# Mutating a nanobody against a PepSY-family target from Aquificota

The target was the peptidase propeptide and YPEB domain-containing protein from Aquificota.

Target sequence: MLFQKSFWLNLVLLVGFSFSCPASISIEDAIRIAKPYVGEVIHSSKGQSKKTGECYYRVRGTEGTALIDAKDGKLIRFYRSR

Starting nanobody, numbered sequentially along the chain: EVQLVESGGGLVQPGGSLRLSCTASGMIFNFISMGWYRQAPGNQRELAATIYSRGLTIYADSVKGRFTISRDKNTVYLQMNSLKPEDTAVYYCHLQIIRRSGEYEDYWGQGTQVTVSS

A model of the two together, with the target as the first chain:
């Protein structure tokens, strides 16, 4: 009984990895943060870095694309469009 | 070079208030955000509050309604009301800027201790 419960808990943790990444800010906040840099927003999505496991929002607009840390709202990266 | 000078920490009883300030010295070209992170002993540094160049404010859930961030030129203030023992931490000023080259940089203050204890 205890071994089976312990195995199930470990299995749930493994199956649940990257199930959803933690975020303290909303996509709406990320859009507001990015707008001065990306212009009019065309597309936005949530992503997770394969290298660090950290969650981010990708906000693409008329002037470029910004990556915003989903935990604290920092600008991670900005790509200006031509 | 940019330097951040924090002040306003101290010891206060539960339910009390403190006002932190942080002034960025040096040339600020295009700042992105200024704000406050905090770190309690044995914990990771976490966001408390930040204000962006266009005035958007973001707060950690644990401080919403009690903390207010504001900015006047190169100085950011954190008004901390209804303080609780769990607010005890070293508070670090943080600045993110974008340079003319398109590179962004993060700056941190030395930290100021806030202790909430009866």
């Amino acid at each position: 009984m205890l071994f089976q419960k312990s195995f199930w808990l470990n299995l749930v943790l493994l199956v649940g990895f990257s199930f959803s990444c933690p975020a303290s800010i909303s996509i709406e906040d990320a859009i507001r943060i990015a707008k001065p840099y990306v212009g009019e927003v065309i597309h936005s999505s949530k992503g997770q870095s394969k290298k660090t496991g950290e969650c981010y929002y990708r906000v693409r607009g008329t002037e470029g694309t910004a990556l915003i840390d989903a935990k604290d709202g920092k600008l991670i990266r900005f790509y200006r469009s031509r | 070079e940019v330097q951040l000078v924090e002040s306003g920490g101290g010891l206060v009883q539960p339910g009390g208030s403190l006002r932190l300030s942080c002034t960025a010295s040096g040339m600020i070209f295009n700042f992105i955000s200024m704000g406050w992170y905090r770190q309690a002993p044995g914990n990771q540094r976490e966001l408390a509050a930040t204000i962006y160049s266009r005035g958007l404010t973001i707060y950690a859930d644990s401080v919403k309604g009690r903390f207010t961030i504001s900015r006047d030129k190169n100085t950011v203030y954190l008004q901390m009301n209804s303080l609780k023992p769990e607010d005890t931490a070293v508070y670090y000023c943080h600045l993110q800027i974008i340079r003319r080259s398109g590179e962004y940089e993060d700056y941190w203050g030395q930290g100021t201790q806030v202790t909430v204890s009866s």

All structures and binding effects described here were predicted by computation, not measured.

## Y52Q/H94Y/D106N

Binder Tyr52, in CDR2, packed against target Ile33 and hydrogen-bonded to the Gly73 backbone. In CDR3, His94 lay against target Lys74, which Asp106 only grazed. Predicted binding was essentially unchanged, and the starting design remained the parent sequence.

Gln52 kept the Ile33 contact without the hydrogen bond, Tyr94 still met Lys74, and Asn106 had no stable partner. New packing of binder Ile98 against target Tyr37 and Phe78 may have offset the losses.

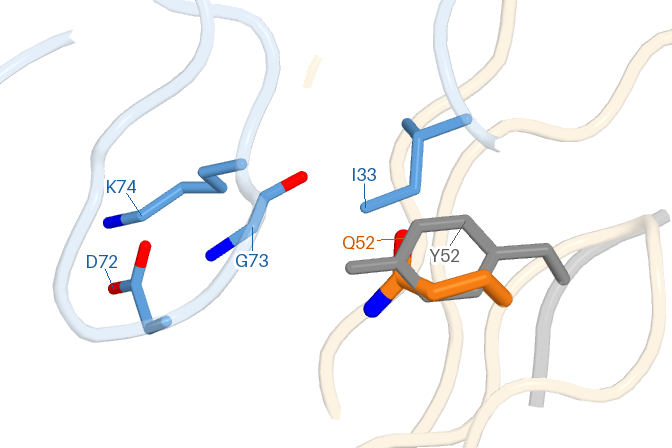
Y52Q beside target Ile33, Asp72, Gly73 and Lys74, with the old side chain gray, the new one orange and target residues blue. Throughout, dashed lines are the polar contacts of just the one model drawn; the text follows the consensus of the predictions, so the two can differ.

## F31Y/I58P

Phe31, in the binder's CDR1, brushed target Tyr37, while Ile58 in CDR2 rested on target Asp29. Predicted affinity decreased sharply. The variant had no reliable binding pose, so contacts could not explain the loss, although proline may have distorted the backbone at the end of CDR2.

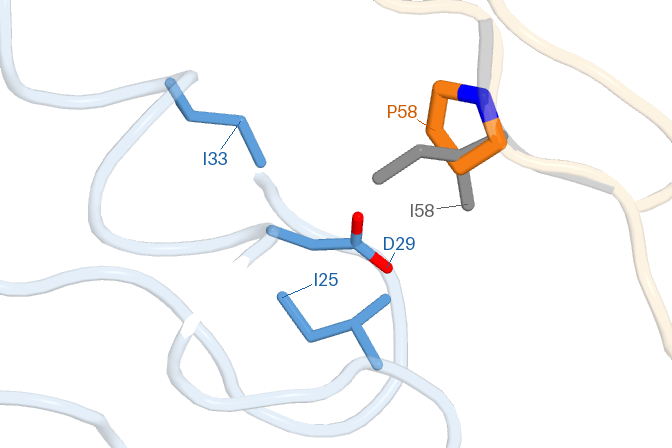
I58P, overlaid on the parent pose, with target Ile25, Asp29 and Ile33.

## Y52N/L56K/Y104D

Binder Tyr52 and its CDR2 neighbor Leu56 both touched target Ile33, with Leu56 also reaching Arg32. Tyr104, in CDR3, lay against target Arg77. Predicted binding was weaker, and the pose became uncertain. Polar replacements may have covered Ile33 poorly, and Lys56 could have been repelled by Arg32.

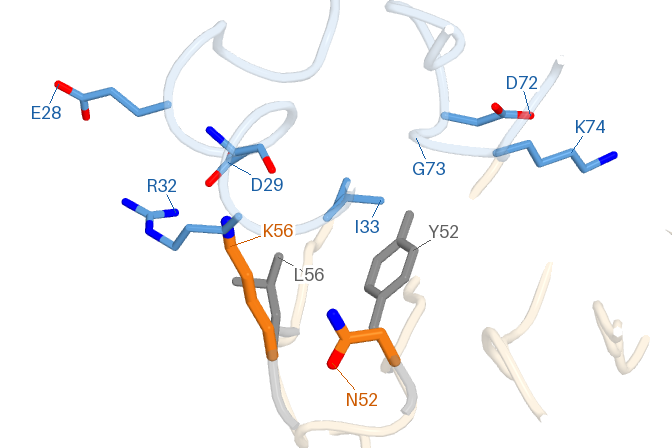
L56K and Y52N, overlaid on the parent pose, near target Asp29, Arg32, Ile33 and Gly73.

## T50H/Y52S/Y104W

Binder Thr50, in CDR2, had no steady partner, whereas Tyr52 engaged target Ile33 and Gly73, and Tyr104 met Arg77. The modelled interface deteriorated badly, leaving no dependable pose. Serine was perhaps too short to stand in for tyrosine, but the three mutations could not be judged separately.

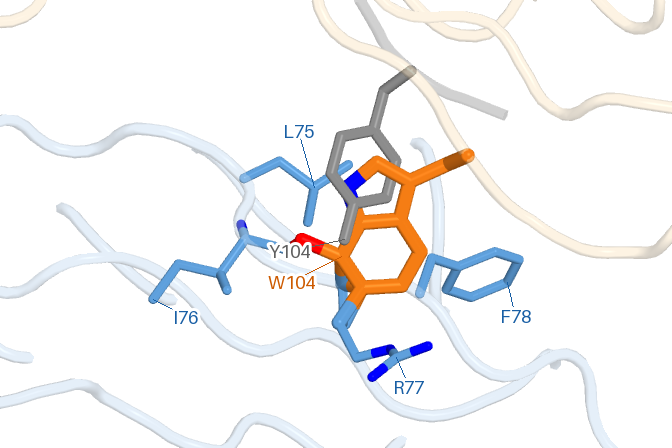
Y104W beside target Leu75, Ile76, Arg77 and Phe78.

## I32L/R54V/Q96P

Binder Ile32 (CDR1) and Gln96 (CDR3) both packed against target Leu75, and Gln96 also hydrogen-bonded to its backbone. Arg54 (CDR2) touched target Pro36. This variant's predicted binding was much weaker, and it could not be placed with confidence. Proline cannot supply glutamine's side-chain hydrogen bond, which was one plausible cause.

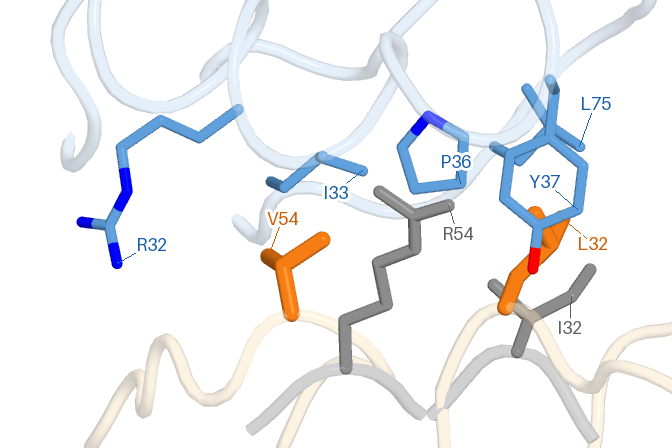
I32L and R54V with target Arg32, Ile33, Pro36, Tyr37 and Leu75.

## Y52R/I58F

Binder Tyr52 bridged target Ile33 and Gly73, and Ile58 contacted Asp29. Replacing them brought a large decrease in predicted affinity. No trustworthy pose emerged to show why, though arginine would have put a charge against nonpolar Ile33.

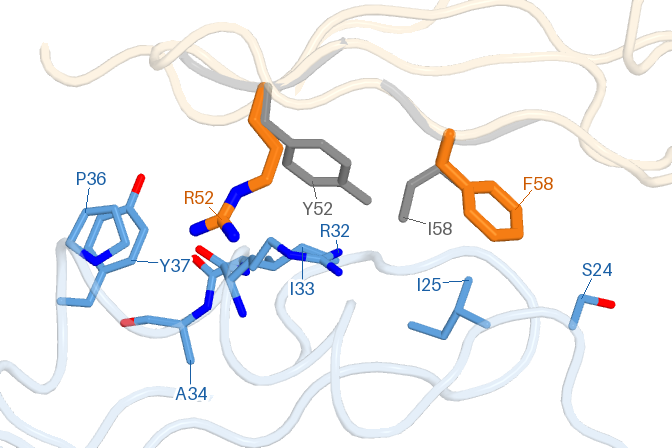
Y52R and I58F, overlaid on the parent pose, near target Ile25, Arg32, Ile33 and Tyr37.

## T50V/L56I/Q96E

Binder Thr50 made no lasting contact, Leu56 covered target Arg32 and Ile33, and Gln96 bonded to the Leu75 backbone. Predicted binding was far weaker, with no settled pose. These mutations barely changed size, but glutamate lacks glutamine's amide donor and may have been unable to pair with a backbone carbonyl.

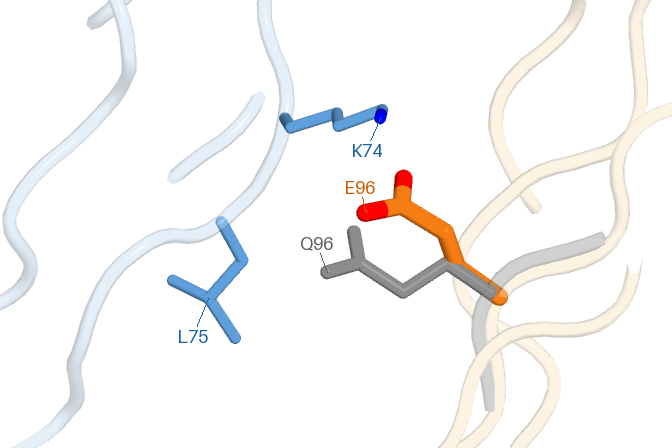
Q96E, overlaid on the parent pose, with target Lys74 and Leu75.

## F31N/Y52K/L56D

Binder Phe31 skimmed target Tyr37, while Tyr52 and Leu56 shared target Ile33. The modelled interface deteriorated severely, and no convincing pose remained. Surrounding a nonpolar side chain with two charged ones was probably costly.

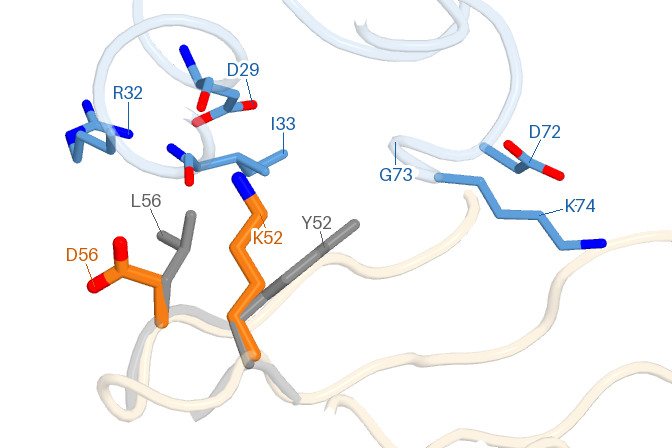
Y52K and L56D, overlaid on the parent pose, near target Asp29, Arg32, Ile33 and Gly73.

## R54S/I58A/S101D

Binder Arg54 leaned on target Pro36 and Ile58 on Asp29, while Ser101 in CDR3 had no regular contact. Predicted affinity fell steeply. With the pose unresolved, reduced packing against the target helix by the two shortened side chains was only a tentative explanation.

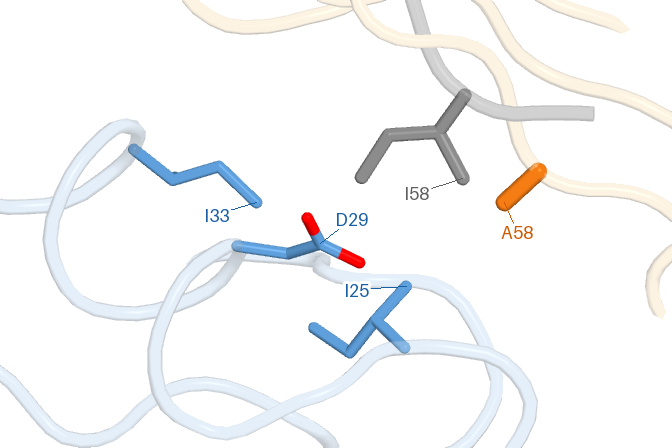
I58A with target Ile25, Asp29 and Ile33.

## Y52D/L56F/Y104W

Binder Tyr52 and Leu56 flanked target Ile33, and Tyr104 packed against Arg77. Here predicted binding was much weaker, without a credible pose. Asp52 may have suited Ile33 poorly, although crowding by either larger side chain could not be excluded.

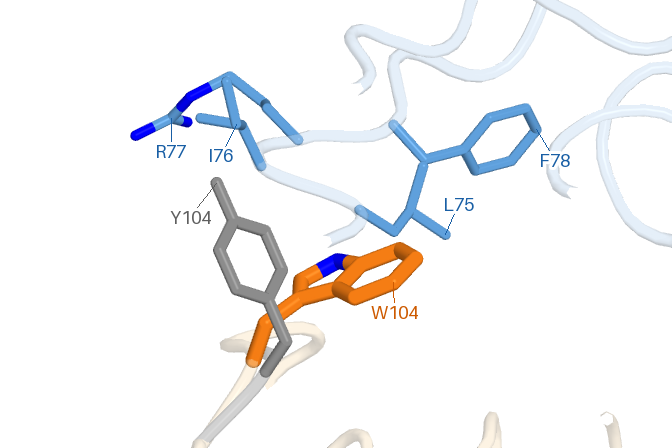
Y104W near target Leu75, Ile76, Arg77 and Phe78.

## T50H/R54V

Binder Thr50 lacked a stable partner, and Arg54 touched target Pro36. Predicted affinity increased greatly, and this variant became the parent sequence.

His50 hydrogen-bonded to the backbone of target Asp72, which threonine was probably too short to reach. Val54 packed against target Arg32 and Pro36 and bonded to Arg32 through its own backbone. Removing a positive charge beside Arg32 may also have helped. Binder Ser53 and the Phe31 backbone gained hydrogen bonds to target Tyr37, while Ile58 left Asp29.

Both mutations had appeared separately in variants with much weaker predicted binding, so either their companions had been responsible or the two worked best together.

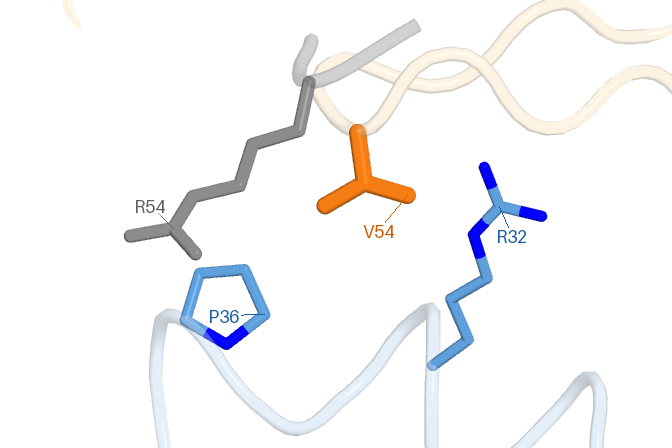
R54V with target Arg32 and Pro36.

## I98L/Y104A

In the new parent's CDR3, Ile98 packed against target Tyr37 and Phe78. Tyr104 spread across target Leu75, Ile76, Arg77 and Phe78 and hydrogen-bonded to the Ile76 backbone. The modelled interface improved, and both mutations were carried forward.

Leu98 added Leu75 to its contacts, while Ala104 touched only Leu75. Binder Gly102 formed a backbone-to-backbone hydrogen bond with target Phe78, although CDR1 lost contacts with target Tyr37. Removing the bulky ring may have let CDR3 settle against the target strand, but the contribution of Leu98 was not isolated.

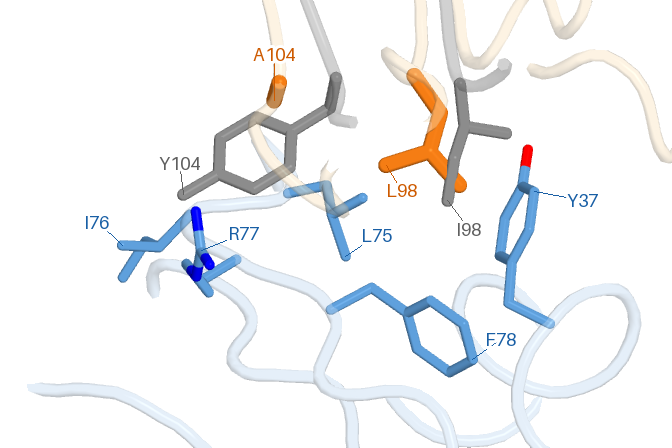
Y104A and I98L with target Tyr37, Leu75, Ile76, Arg77 and Phe78.

## Y52T/A104V

Binder Tyr52 still engaged target Ile33 and the Gly73 backbone, and Ala104 sat on Leu75. Predicted binding was considerably weaker, so the parent sequence stood.

Thr52 kept Ile33 but lost the Gly73 bond. Val104 reached Arg77 as well as Leu75, yet the bond between binder Gly102 and target Phe78 disappeared. Valine may have propped the loop away from the strand, and renewed contacts with target Tyr37 did not compensate.

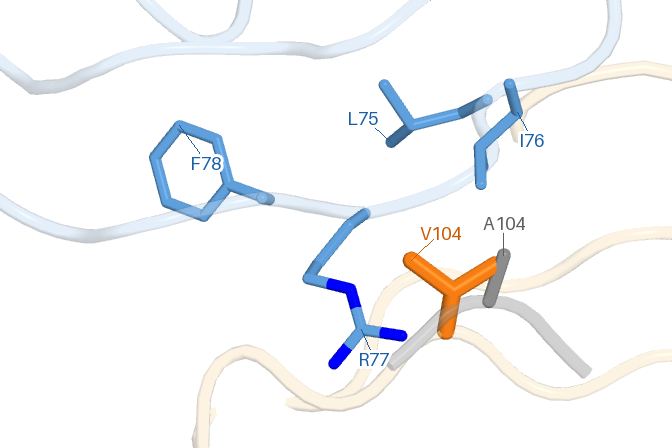
A104V beside target Leu75, Ile76, Arg77 and Phe78.

## F31L/L56F/E103Q

Binder Phe31 grazed target Tyr37, Leu56 lay across Asp29, Arg32 and Ile33, and Glu103 in CDR3 formed a salt bridge with Arg77. Predicted binding was stronger, making this the next parent sequence.

Leu31 remained peripheral, Phe56 met the same helix residues, and Gln103 held Arg77 through a neutral hydrogen bond. The contacts did not clearly account for the gain, though an aromatic ring might have covered the helix more fully.

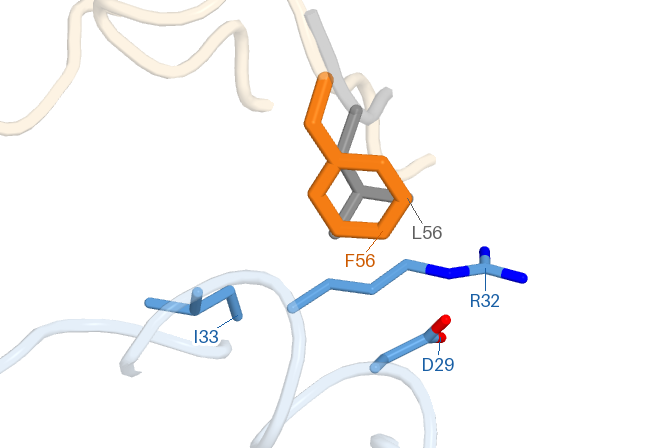
L56F with target Asp29, Arg32 and Ile33.

## I32F/I58V/G102L

Binder Ile32 packed against target Leu75, Ile58 now touched Ile25, and Gly102 paired with the Phe78 backbone. There was a large decrease in predicted affinity, and the variant was set aside.

Phe32 additionally reached target Ile33 and Tyr37, Val58 kept Ile25, and Leu102 packed against Phe78 and Arg80. However, the backbone bond to Phe78 vanished, as did the one from binder Ser101 to target Arg77. The extra packing apparently could not replace those bonds, which may have depended on glycine's flexibility.

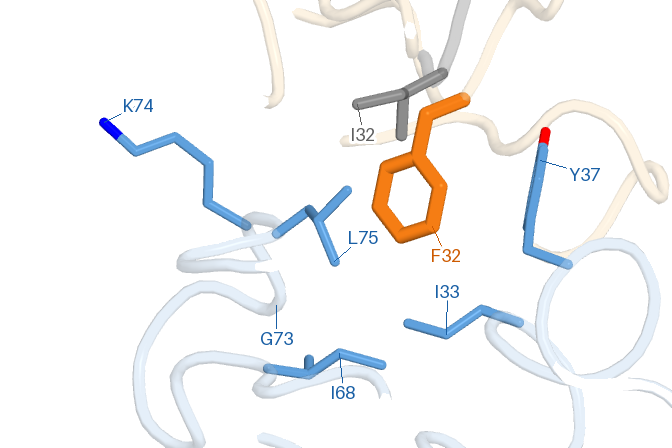
I32F among target Ile33, Tyr37, Ile68, Gly73, Lys74 and Leu75.

## Y52W/F56W

Binder Tyr52 contacted target Ile33 and bonded to Gly73, while Phe56 covered Asp29, Arg32 and Ile33. The modelled interface deteriorated markedly.

Trp56 retained the same partners, and Trp52 packed against Ile33 and Gly73 without the hydrogen bond. Since Gln52 had lost that bond in a variant with little predicted change, crowding by two tryptophans may also have mattered.

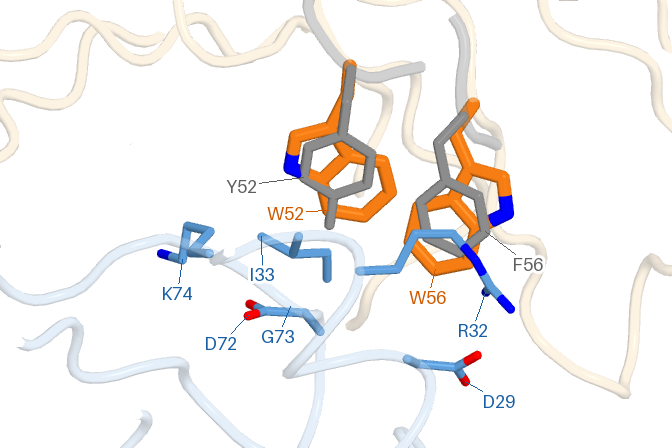
F56W and Y52W near target Asp29, Arg32, Ile33 and Gly73.

## H50Y/G102V/D106N

Binder His50 and Gly102 bonded to the backbones of target Asp72 and Phe78, respectively, and Asp106 brushed Lys74. Predicted binding was far weaker, with no reliable pose. Larger side chains may have disrupted both backbone anchors. D106N was a less likely cause, having appeared earlier in a variant whose predicted binding held steady.

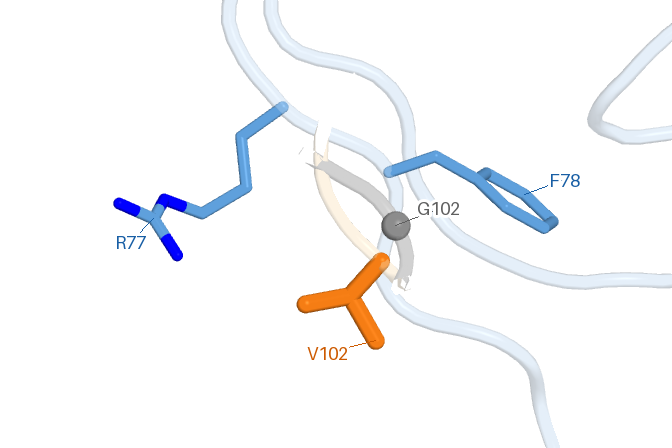
G102V beside target Arg77 and Phe78.

## H50Y/I58P/A104G

Binder His50 bonded to target Asp72, Ile58 touched Ile25, and Ala104 rested on Leu75. Predicted affinity dropped heavily, and the pose was again uncertain. H50Y and I58P had each accompanied a large loss before, so this said little about glycine at position 104.

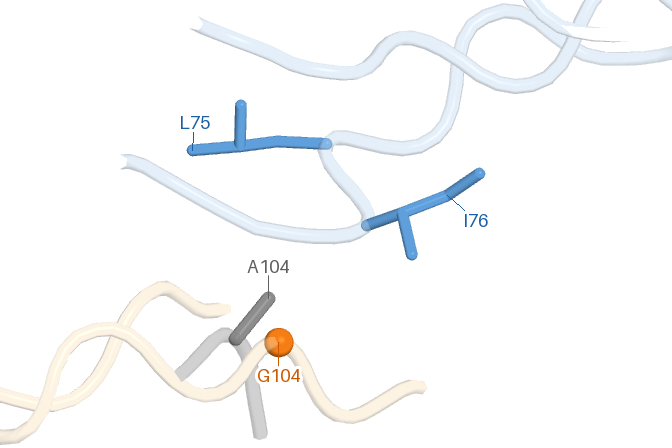
A104G beside target Leu75 and Ile76.

## The best design

The best design carried F31L/T50H/R54V/L56F/I98L/E103Q/Y104A. It had a confidently modelled interface and much stronger predicted binding than the starting nanobody.

Final sequence: EVQLVESGGGLVQPGGSLRLSCTASGMIFNLISMGWYRQAPGNQRELAAHIYSVGFTIYADSVKGRFTISRDKNTVYLQMNSLKPEDTAVYYCHLQILRRSGQAEDYWGQGTQVTVSS

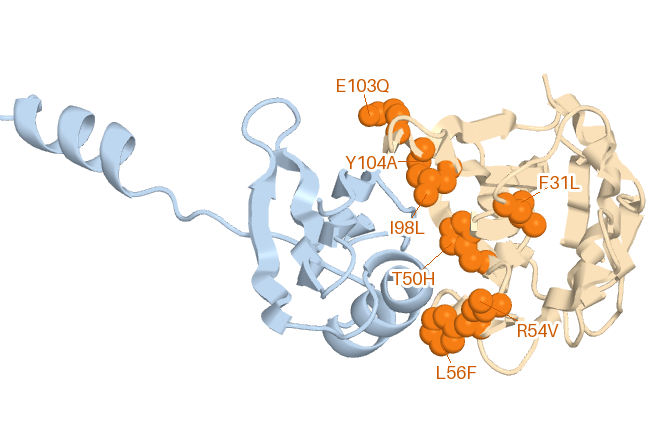
The final complex, with the target pale blue, the binder pale orange and side chains that differ from the start as orange spheres.

## What the predictions favor for this target

The predictions favored hydrogen bonds to the target's exposed backbone from Asp72 to Phe78. Binder His50 reached Asp72, Tyr52 reached Gly73, Gln96 reached Leu75 and Gly102 paired with Phe78. Binder Ser101 and Gln103 held target Arg77, with no salt bridge required. In the binder's framework, Tyr37 and Leu47 met target Asp72, while Tyr37 and CDR3 His94 packed against Lys74.

Around those bonds, the favored side chains were nonpolar and closely fitted: binder Ile32 and a small Ala104 on target Leu75, Leu98 on target Tyr37 and Phe78, and Ile58 on target Ile25. Aromatic Tyr52 and Phe56 covered the target helix at Ile33. Valine at binder position 54 arrived with the largest predicted gain, though it was not a steady contact in the final model.

The predictions argued against charges at binder positions 52 and 56, paired tryptophans there, tyrosine at 50, proline at 58, replacing Gln96, and added bulk at 102 or 104. Because every variant combined mutations, these preferences remained inferences about individual positions. Late variants that gained packing while losing backbone hydrogen bonds consistently had weaker predicted binding.